Q: The target is phosphohistidine phosphatase from Verrucomicrobiota: MTRRLIVMRHAESSWDSSMGSDHERTLNERGRKDAPRVGAALVQKGWIPELVLSSDAQRTSETFAGLSESFPGKVEARFLSSFYLAGPRAAEEEVVHLEGTVSCVLLLGHNPGWESLVEALSGEKVVMKPATAALLTLELDDWQGAMQAGKWKLEDVICPRET

The starting binder is this nanobody: EVQLVESGGGVVQPGGSLRLSCAASGFTSNNYIAYWYRQAAGIERELIAYIGLYGTINYVDSVKGRFTISRDNSENTMYLQMNSLRAEDTGLYYCARKEIIPLGPGRVLLTFDHWGQGTLVTVSS

Predicted starting complex, target first:
């Protein structure tokens, strides 16, 4: 069965919130434009996630809101404190427990951990500017076997600045 | 039956103001993403403002500082206050809503796009 992972870095956030917590930082205007563009690009390519696993930071939540604007069907989202400023291990701990009926999942998180995640999964180094989404496939029957280092095929990278 | 009905459109001179309303009926949740779109003749519909899942308000650059999106859940109504109107703001204005259904702590289900019929705003001298 073809399994699809979308590994996405949150959209561009504000740098002027020096007195607020990092967890509460919001998207800036560019980020608010870019998130819907990535969502539309995913729909155009037929990469519509059934499930979004996201950090619980404000900027990832706002990225999800914009991203999901064009999604045509139902989508479940889970906002996870374990994804906040996290790396490949946090993603692994969630992905290996996914139900066998799930075929396309979006992982929404932060750098540098999400760049490391793409490299761990595909063996390829991808620079992930804000709102970048890496589209990965693997032939896999059970999600428990999802963490096969270097075995995920990098099919595409969506960069909103280059579209 | 779920309905969204826009009102408040009309003809106004450049620099003028209008307040659009979007009355919702048949919805059972206050957890939703609130949208305003506009469509000029011959152009694809453009998102102009939304209130996100956590109440964060977003505007496109062309309306920022001039338009204010808001909602009143006790009245089941969304609003768009439009100030300093320009000719390029002419178009059909739609409200839209996606419902966010809580499934538990940190878990939501995002479902349905619902659209109103639109209200016409004409800005001309």
């Amino acid at each position: 069965m073809t399994r699809r992972l979308i590994v996405m870095r949150h959209a561009e956030s504000s740098w002027d919130s020096s007195m607020g917590s990092d967890h509460e930082r919001t998207l800036n205007e560019r980020g608010r434009k870019d998130a819907p563009r990535v969502g539309a690009a995913l729909v155009q390519k037929g990469w519509i996630p059934e499930l979004v696993l996201s950090s619980d930071a404000q900027r990832t939540s706002e990225t999800f809101a914009g991203l999901s604007e064009s999604f045509p069907g139902k989508v479940e989202a889970r906002f996870l404190s374990s994804f906040y400023l996290a790396g490949p291990r946090a993603a692994e701990e969630e992905v290996v427990h996914l139900e066998g009926t799930v075929s396309c999942v979006l992982l929404l998180g932060h750098n540098p951990g999400w760049e490391s995640l793409v490299e761990a999964l595909s063996g390829e180094k991808v620079v992930m500017k804000p709102a970048t989404a890496a589209l990965l496939t693997l032939e896999l029957d059970d999600w428990q076997g999802a963490m096969q280092a270097g075995k995920w095929k990098l099919e595409d990278v969506i960069c909103p600045r280059e579209t | 039956e779920v309905q969204l009905v826009e009102s408040g459109g009309g003809v106004v001179q450049p620099g003028g103001s209008l307040r659009l309303s979007c009355a919702a009926s048949g919805f059972t949740s206050n957890n939703y993403i609130a949208y305003w779109y506009r469509q000029a003749a011959g152009i694809e519909r453009e998102l102009i403002a939304y209130i996100g899942l956590y109440g964060t308000i977003n505007y496109v650059d062309s309306v920022k500082g001039r338009f204010t999106i808001s909602r009143d859940n006790s009245e089941n109504t969304m609003y768009l206050q439009m100030n300093s109107l320009r000719a390029e703001d002419t178009g059909l204005y739609y409200c839209a809503r996606k419902e966010i259904i809580p499934l538990g702590p940190g878990r939501v289900l995002l479902t349905f796009d619902h659209w109103g019929q639109g209200t016409l705003v004409t800005v001309s001298s």

A: Every structure and effect on binding here is a computational prediction, not a measurement.

Q: Numbering sequentially along each chain, what does K98L in the binder's CDR3 do?

A: It is predicted to impair binding severely. Lys98 lies against target Glu69 and hydrogen-bonds to the backbone of Ser68 and Glu69. With leucine, the binder cannot be placed reliably, plausibly because a hydrocarbon side chain cannot donate those bonds. The starting design remains the parent sequence.

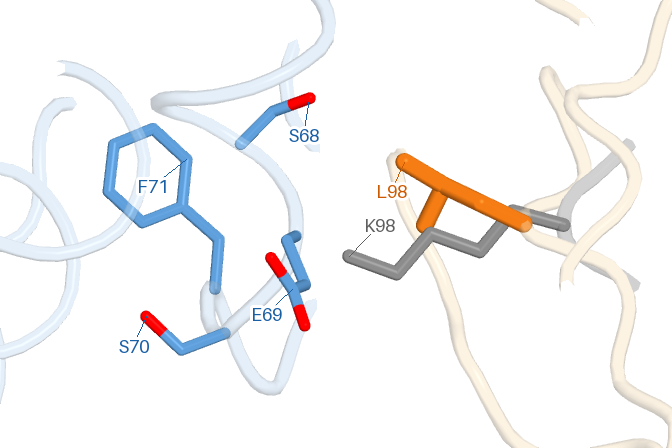
K98L is laid onto the earlier pose, with the old side chain gray, the new one orange, and target Ser68, Glu69, Ser70 and Phe71 blue. The close-ups each come from a single predicted structure, whose polar contacts are dashed; a bond that most other predictions lack is treated as absent in the text.

Q: What about A34S in CDR1?

A: This candidate ranks higher and becomes the parent sequence. Neither alanine nor serine makes steady contact with the target. Elsewhere, binder Val108 gains packing against target Phe79, but the contacts offer no direct explanation.

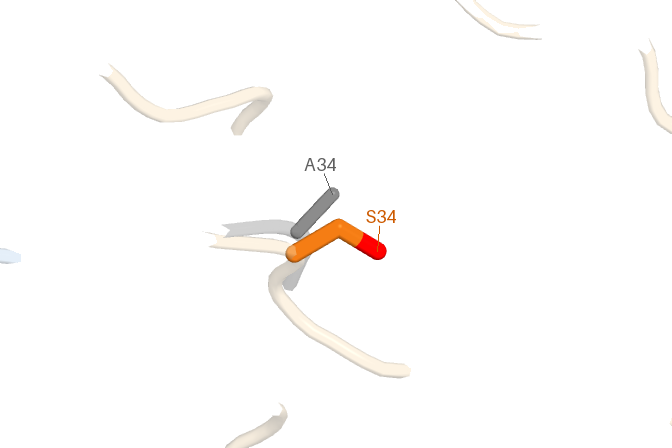
A34S is shown with the old binder laid onto the new pose and no target residue close enough to draw.

Q: How does Y54D in CDR2 fare?

A: Predicted binding is weaker, so Tyr54 stays. Its ring rests against target Arg32, whereas aspartate finds no lasting partner. Neighboring binder Leu53 also loses contacts with target Ala65 and Glu69, suggesting that the large side chain helps seat this loop.

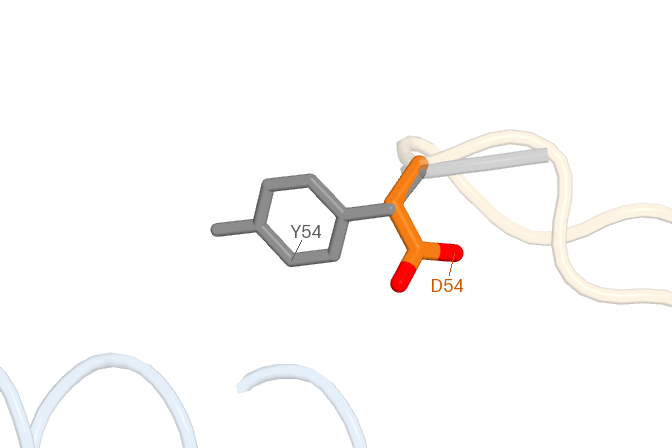
Y54D is shown with the old binder laid onto the new pose, without nearby target residues.

Q: And D113R in CDR3?

A: It is predicted to improve binding and is carried forward. Neither residue touches the target steadily, and some packing elsewhere is lost, so contacts do not explain the gain. A positive charge might better suit a site containing target Glu69.

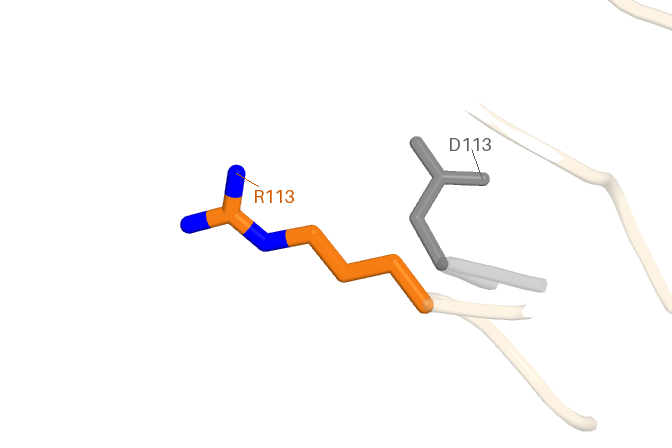
D113R is shown with no target residue near enough to draw.

Q: What happens with Y50I in CDR2?

A: It is predicted to boost binding and joins the parent sequence. Tyr50 hydrogen-bonds to target Glu69 and packs against Glu69 and Ser70, while isoleucine keeps only the Glu69 packing. However, binder Ile33 now reaches target Ser68, and binder Tyr54 moves from target Arg32 to Glu62 and Ala65. The smaller side chain may let these loops settle against the target helix.

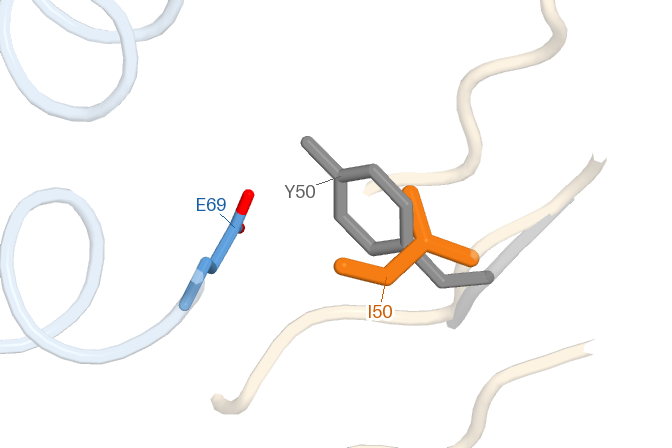
Y50I is shown beside target Glu69, with the old binder laid onto the new pose.

Q: What does Y54D+F112Y do, across CDR2 and CDR3?

A: This candidate ranks far lower and is dropped. Asp54 trades packing on target Glu62 and Ala65 for a salt bridge with Arg32, while Tyr112 keeps phenylalanine's contacts with target Gly73 and Lys74. Binder Arg113 also loses a hydrogen bond it makes in the parent sequence to the target's Glu69 backbone. The earlier Y54D result casts suspicion on aspartate, but the two effects are not separated here.

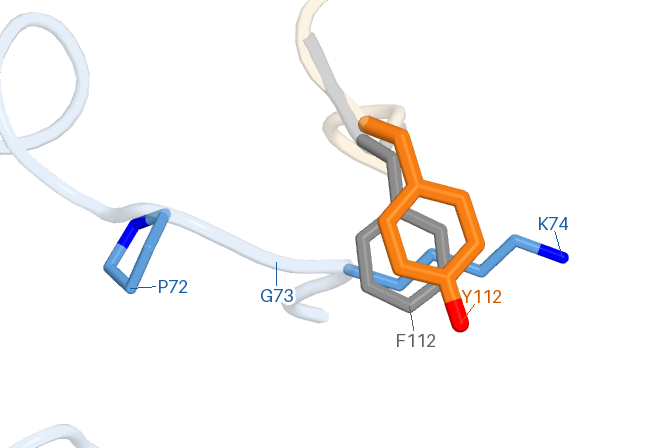
F112Y is shown with target Pro72, Gly73 and Lys74.

Q: How about I50K in CDR2?

A: It is predicted to diminish binding, so Ile50 remains. Lysine keeps the packing against target Glu69 and adds a salt bridge, but binder Arg113 loses its bond to that residue's backbone. The new ion pair may not repay the cost of stripping water from its charges.

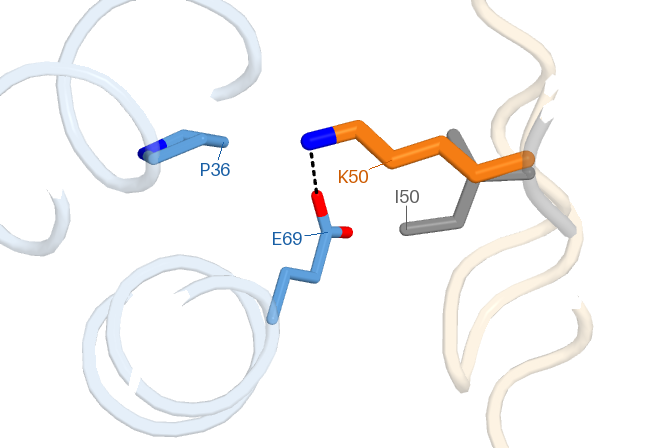
I50K is shown with target Pro36 and Glu69.

Q: What comes of K98F+L110F in CDR3?

A: Predicted binding is much weaker, and neither substitution is kept. In the parent sequence, Lys98 bonds to the backbone of target Ser68, Glu69 and Phe71, while Leu110 nestles against Ser68, Phe71 and Val75 and pairs with the Val75 backbone. The candidate has no dependable binding arrangement. Lost hydrogen bonds and crowding by the rings could both contribute.

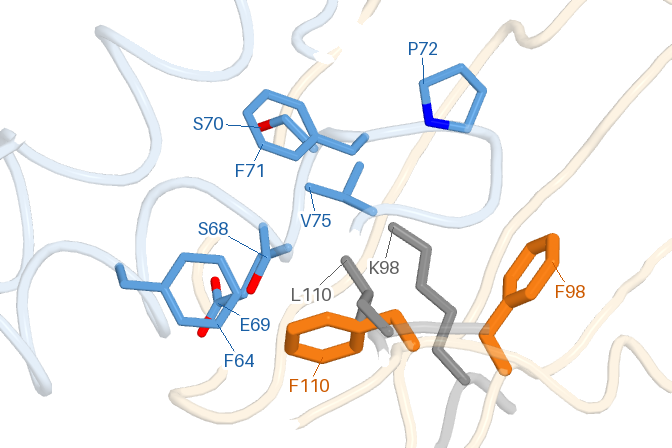
K98F+L110F is shown with target residues including Phe64, Ser68, Glu69, Phe71 and Val75.

Q: And I33N+V108T, in CDR1 and CDR3?

A: The pair is predicted to be very harmful and is set aside. Ile33 packs against target Ser68 and Glu69, whereas asparagine only grazes Ala65 and Glu69. Thr108 preserves valine's backbone hydrogen bond with target Ala77 but loses the packing there. Both substitutions make a nonpolar contact more polar, and either could be responsible.

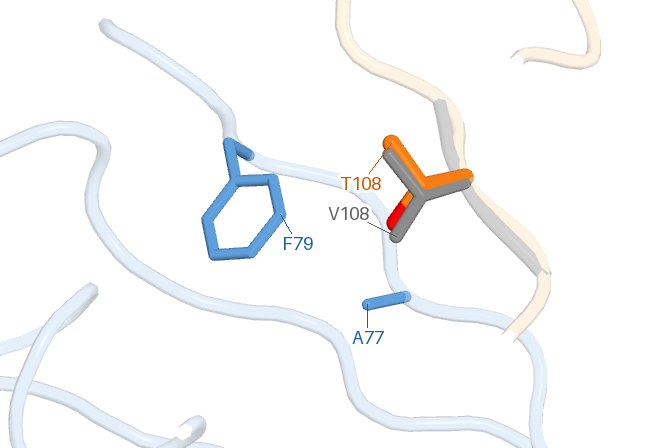
V108T is shown with target Ala77 and Phe79.

Q: What is the effect of R107D in CDR3?

A: It ranks lower, leaving the parent sequence unchanged. Arg107 forms a salt bridge with target Glu76 and lies against Arg78 despite their shared charge. Aspartate loses both contacts and puts a negative charge near Glu76, probably turning attraction into repulsion.

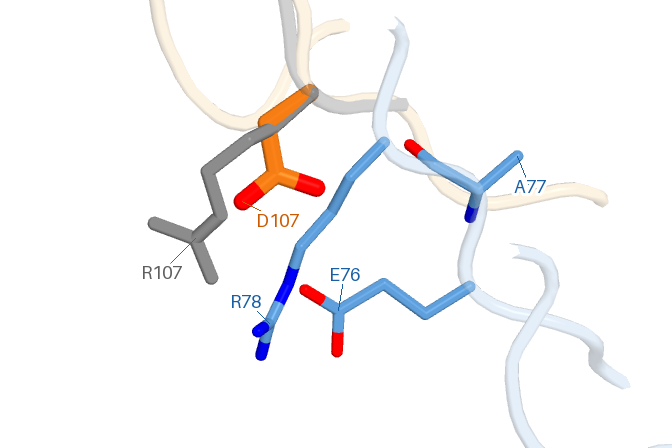
R107D is shown with target Glu76, Ala77 and Arg78.

Q: How does K98R+I100L in CDR3 compare?

A: Predicted binding is stronger, and both substitutions are carried forward. Arg98 retains lysine's bonds to the backbone of target Ser68, Glu69 and Phe71 and adds Gly73. Leu100, like isoleucine, only brushes target Phe64, and binder Arg113 gains a bond to the target's Phe71 backbone. Arginine's broad guanidinium group is well suited to a cluster of carbonyl oxygens, though neither substitution can be credited alone.

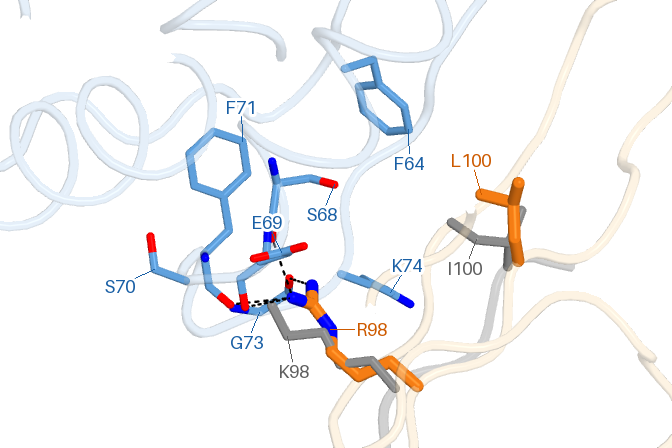
K98R+I100L is shown with target residues including Phe64, Ser68, Glu69, Phe71 and Gly73.

Q: What about F112S in CDR3?

A: It is predicted to be harmless, ranking about the same, and the parent sequence keeps Phe112. The ring's packing against target Gly73 and Lys74 gives way to a hydrogen bond from serine to the Lys74 backbone. One interaction may roughly compensate for the other.

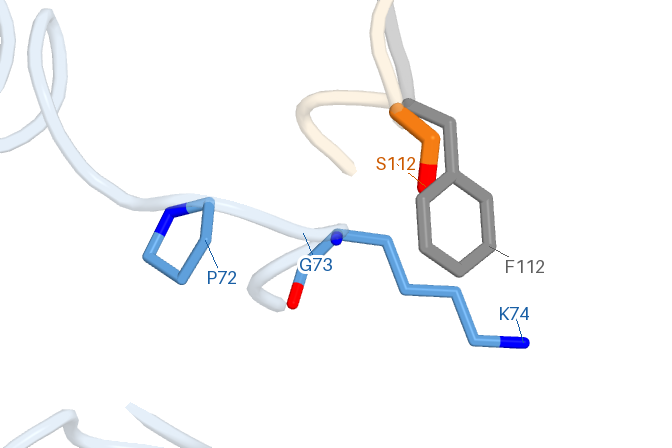
F112S is shown with target Pro72, Gly73 and Lys74.

Q: And T111E, next to it?

A: It is predicted to diminish binding sharply and is not kept. Thr111 scarcely reaches target Lys74, while glutamate packs against it without forming a salt bridge. Meanwhile, binder Leu110 loses its packing on target Val75, and binder Phe112 loses Gly73 and Lys74. The new contact appears to come at its neighbors' expense.

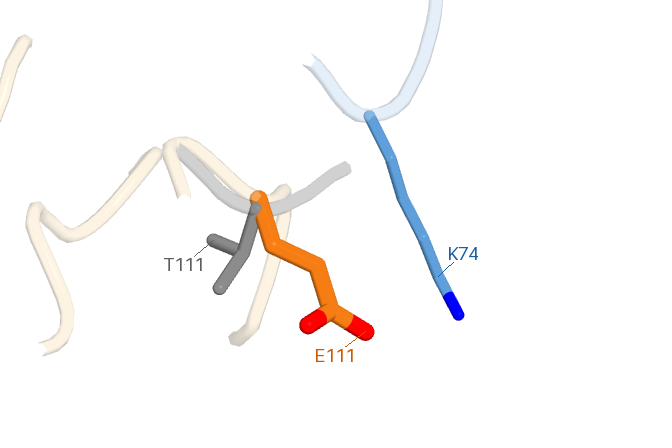
T111E is shown with target Lys74.

Q: What does R98H in CDR3 do?

A: This candidate ranks far lower, so Arg98 stays. Its hydrogen bonds to the target backbone give way to glancing contacts with Ser68, Phe71, Pro72 and Gly73, and extra packing elsewhere does not make up the difference. Histidine is shorter and usually neutral, so it probably cannot engage the same carbonyls.

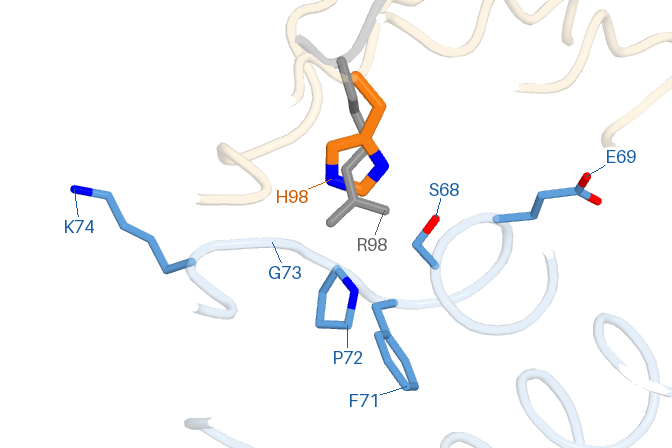
R98H is shown with target residues including Ser68, Glu69, Phe71 and Gly73.

Q: How does Y54G in CDR2 fare?

A: It is predicted to impair binding, and tyrosine is retained. Tyr54 covers target Glu62 and Ala65, while glycine makes no stable contact. Since aspartate also ranks lower here, losing the ring is a likelier common cause than charge alone.

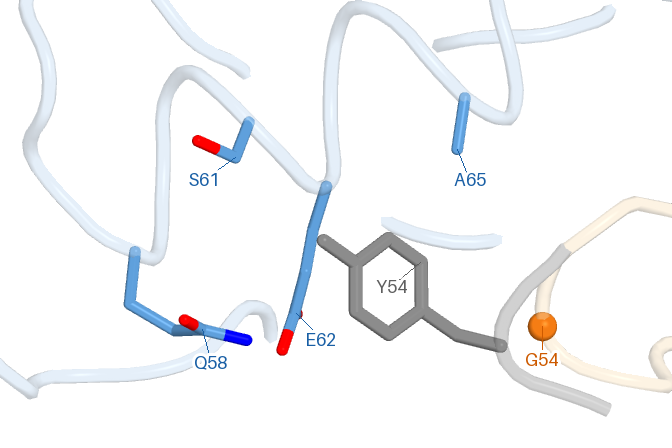
Y54G is shown with target Gln58, Ser61, Glu62 and Ala65.

Q: Which design ranks highest overall?

A: The one carrying A34S+Y50I+K98R+I100L+D113R, whose predicted binding is far stronger than the starting design's and whose interface is modelled with confidence: EVQLVESGGGVVQPGGSLRLSCAASGFTSNNYISYWYRQAAGIERELIAIIGLYGTINYVDSVKGRFTISRDNSENTMYLQMNSLRAEDTGLYYCARRELIPLGPGRVLLTFRHWGQGTLVTVSS

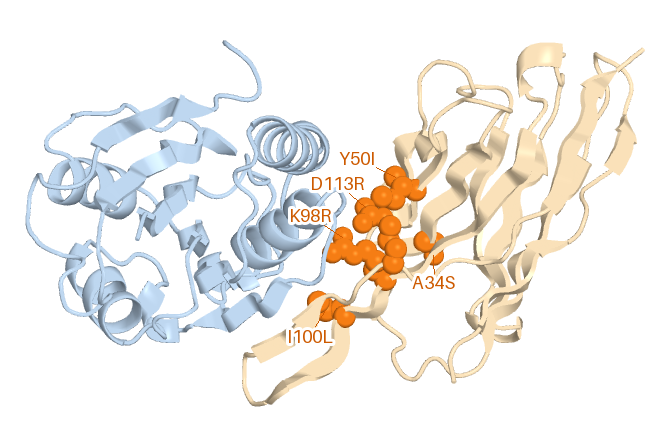
The final complex shows the target in pale blue and the binder in pale orange, with side chains that differ from the start as orange spheres.

Q: What does this target want from a binder?

A: The predictions most clearly favor a long, positively charged hydrogen-bond donor at binder position 98, facing the target backbone from Ser68 to Gly73, where a helix runs into a loop. Lysine serves, and arginine ranks higher when paired with Leu100. Binder Arg113 bonds to the same stretch in the final model.

They also favor a CDR3 that runs along the target's strand, with binder Gly106, Val108 and Leu110 pairing backbone to backbone with target Phe79, Ala77 and Val75, respectively. Nonpolar side chains at 108 and 110 add packing, and binder Arg107 supplies a positive partner for target Glu76.

Against the helix, they favor compact hydrophobic Ile50 on target Glu69, which binder Ile33 also touches, and the Tyr54 ring over target Glu62 and Ala65. Binder Ser34 is favored without direct contact, and position 112 accepts phenylalanine or serine.

The predictions argue against leucine or histidine at 98, acidic residues at 107 or 111, aspartate or glycine at 54, and lysine at 50. Even a new salt bridge can accompany weaker predicted binding when existing packing or backbone hydrogen bonds are lost.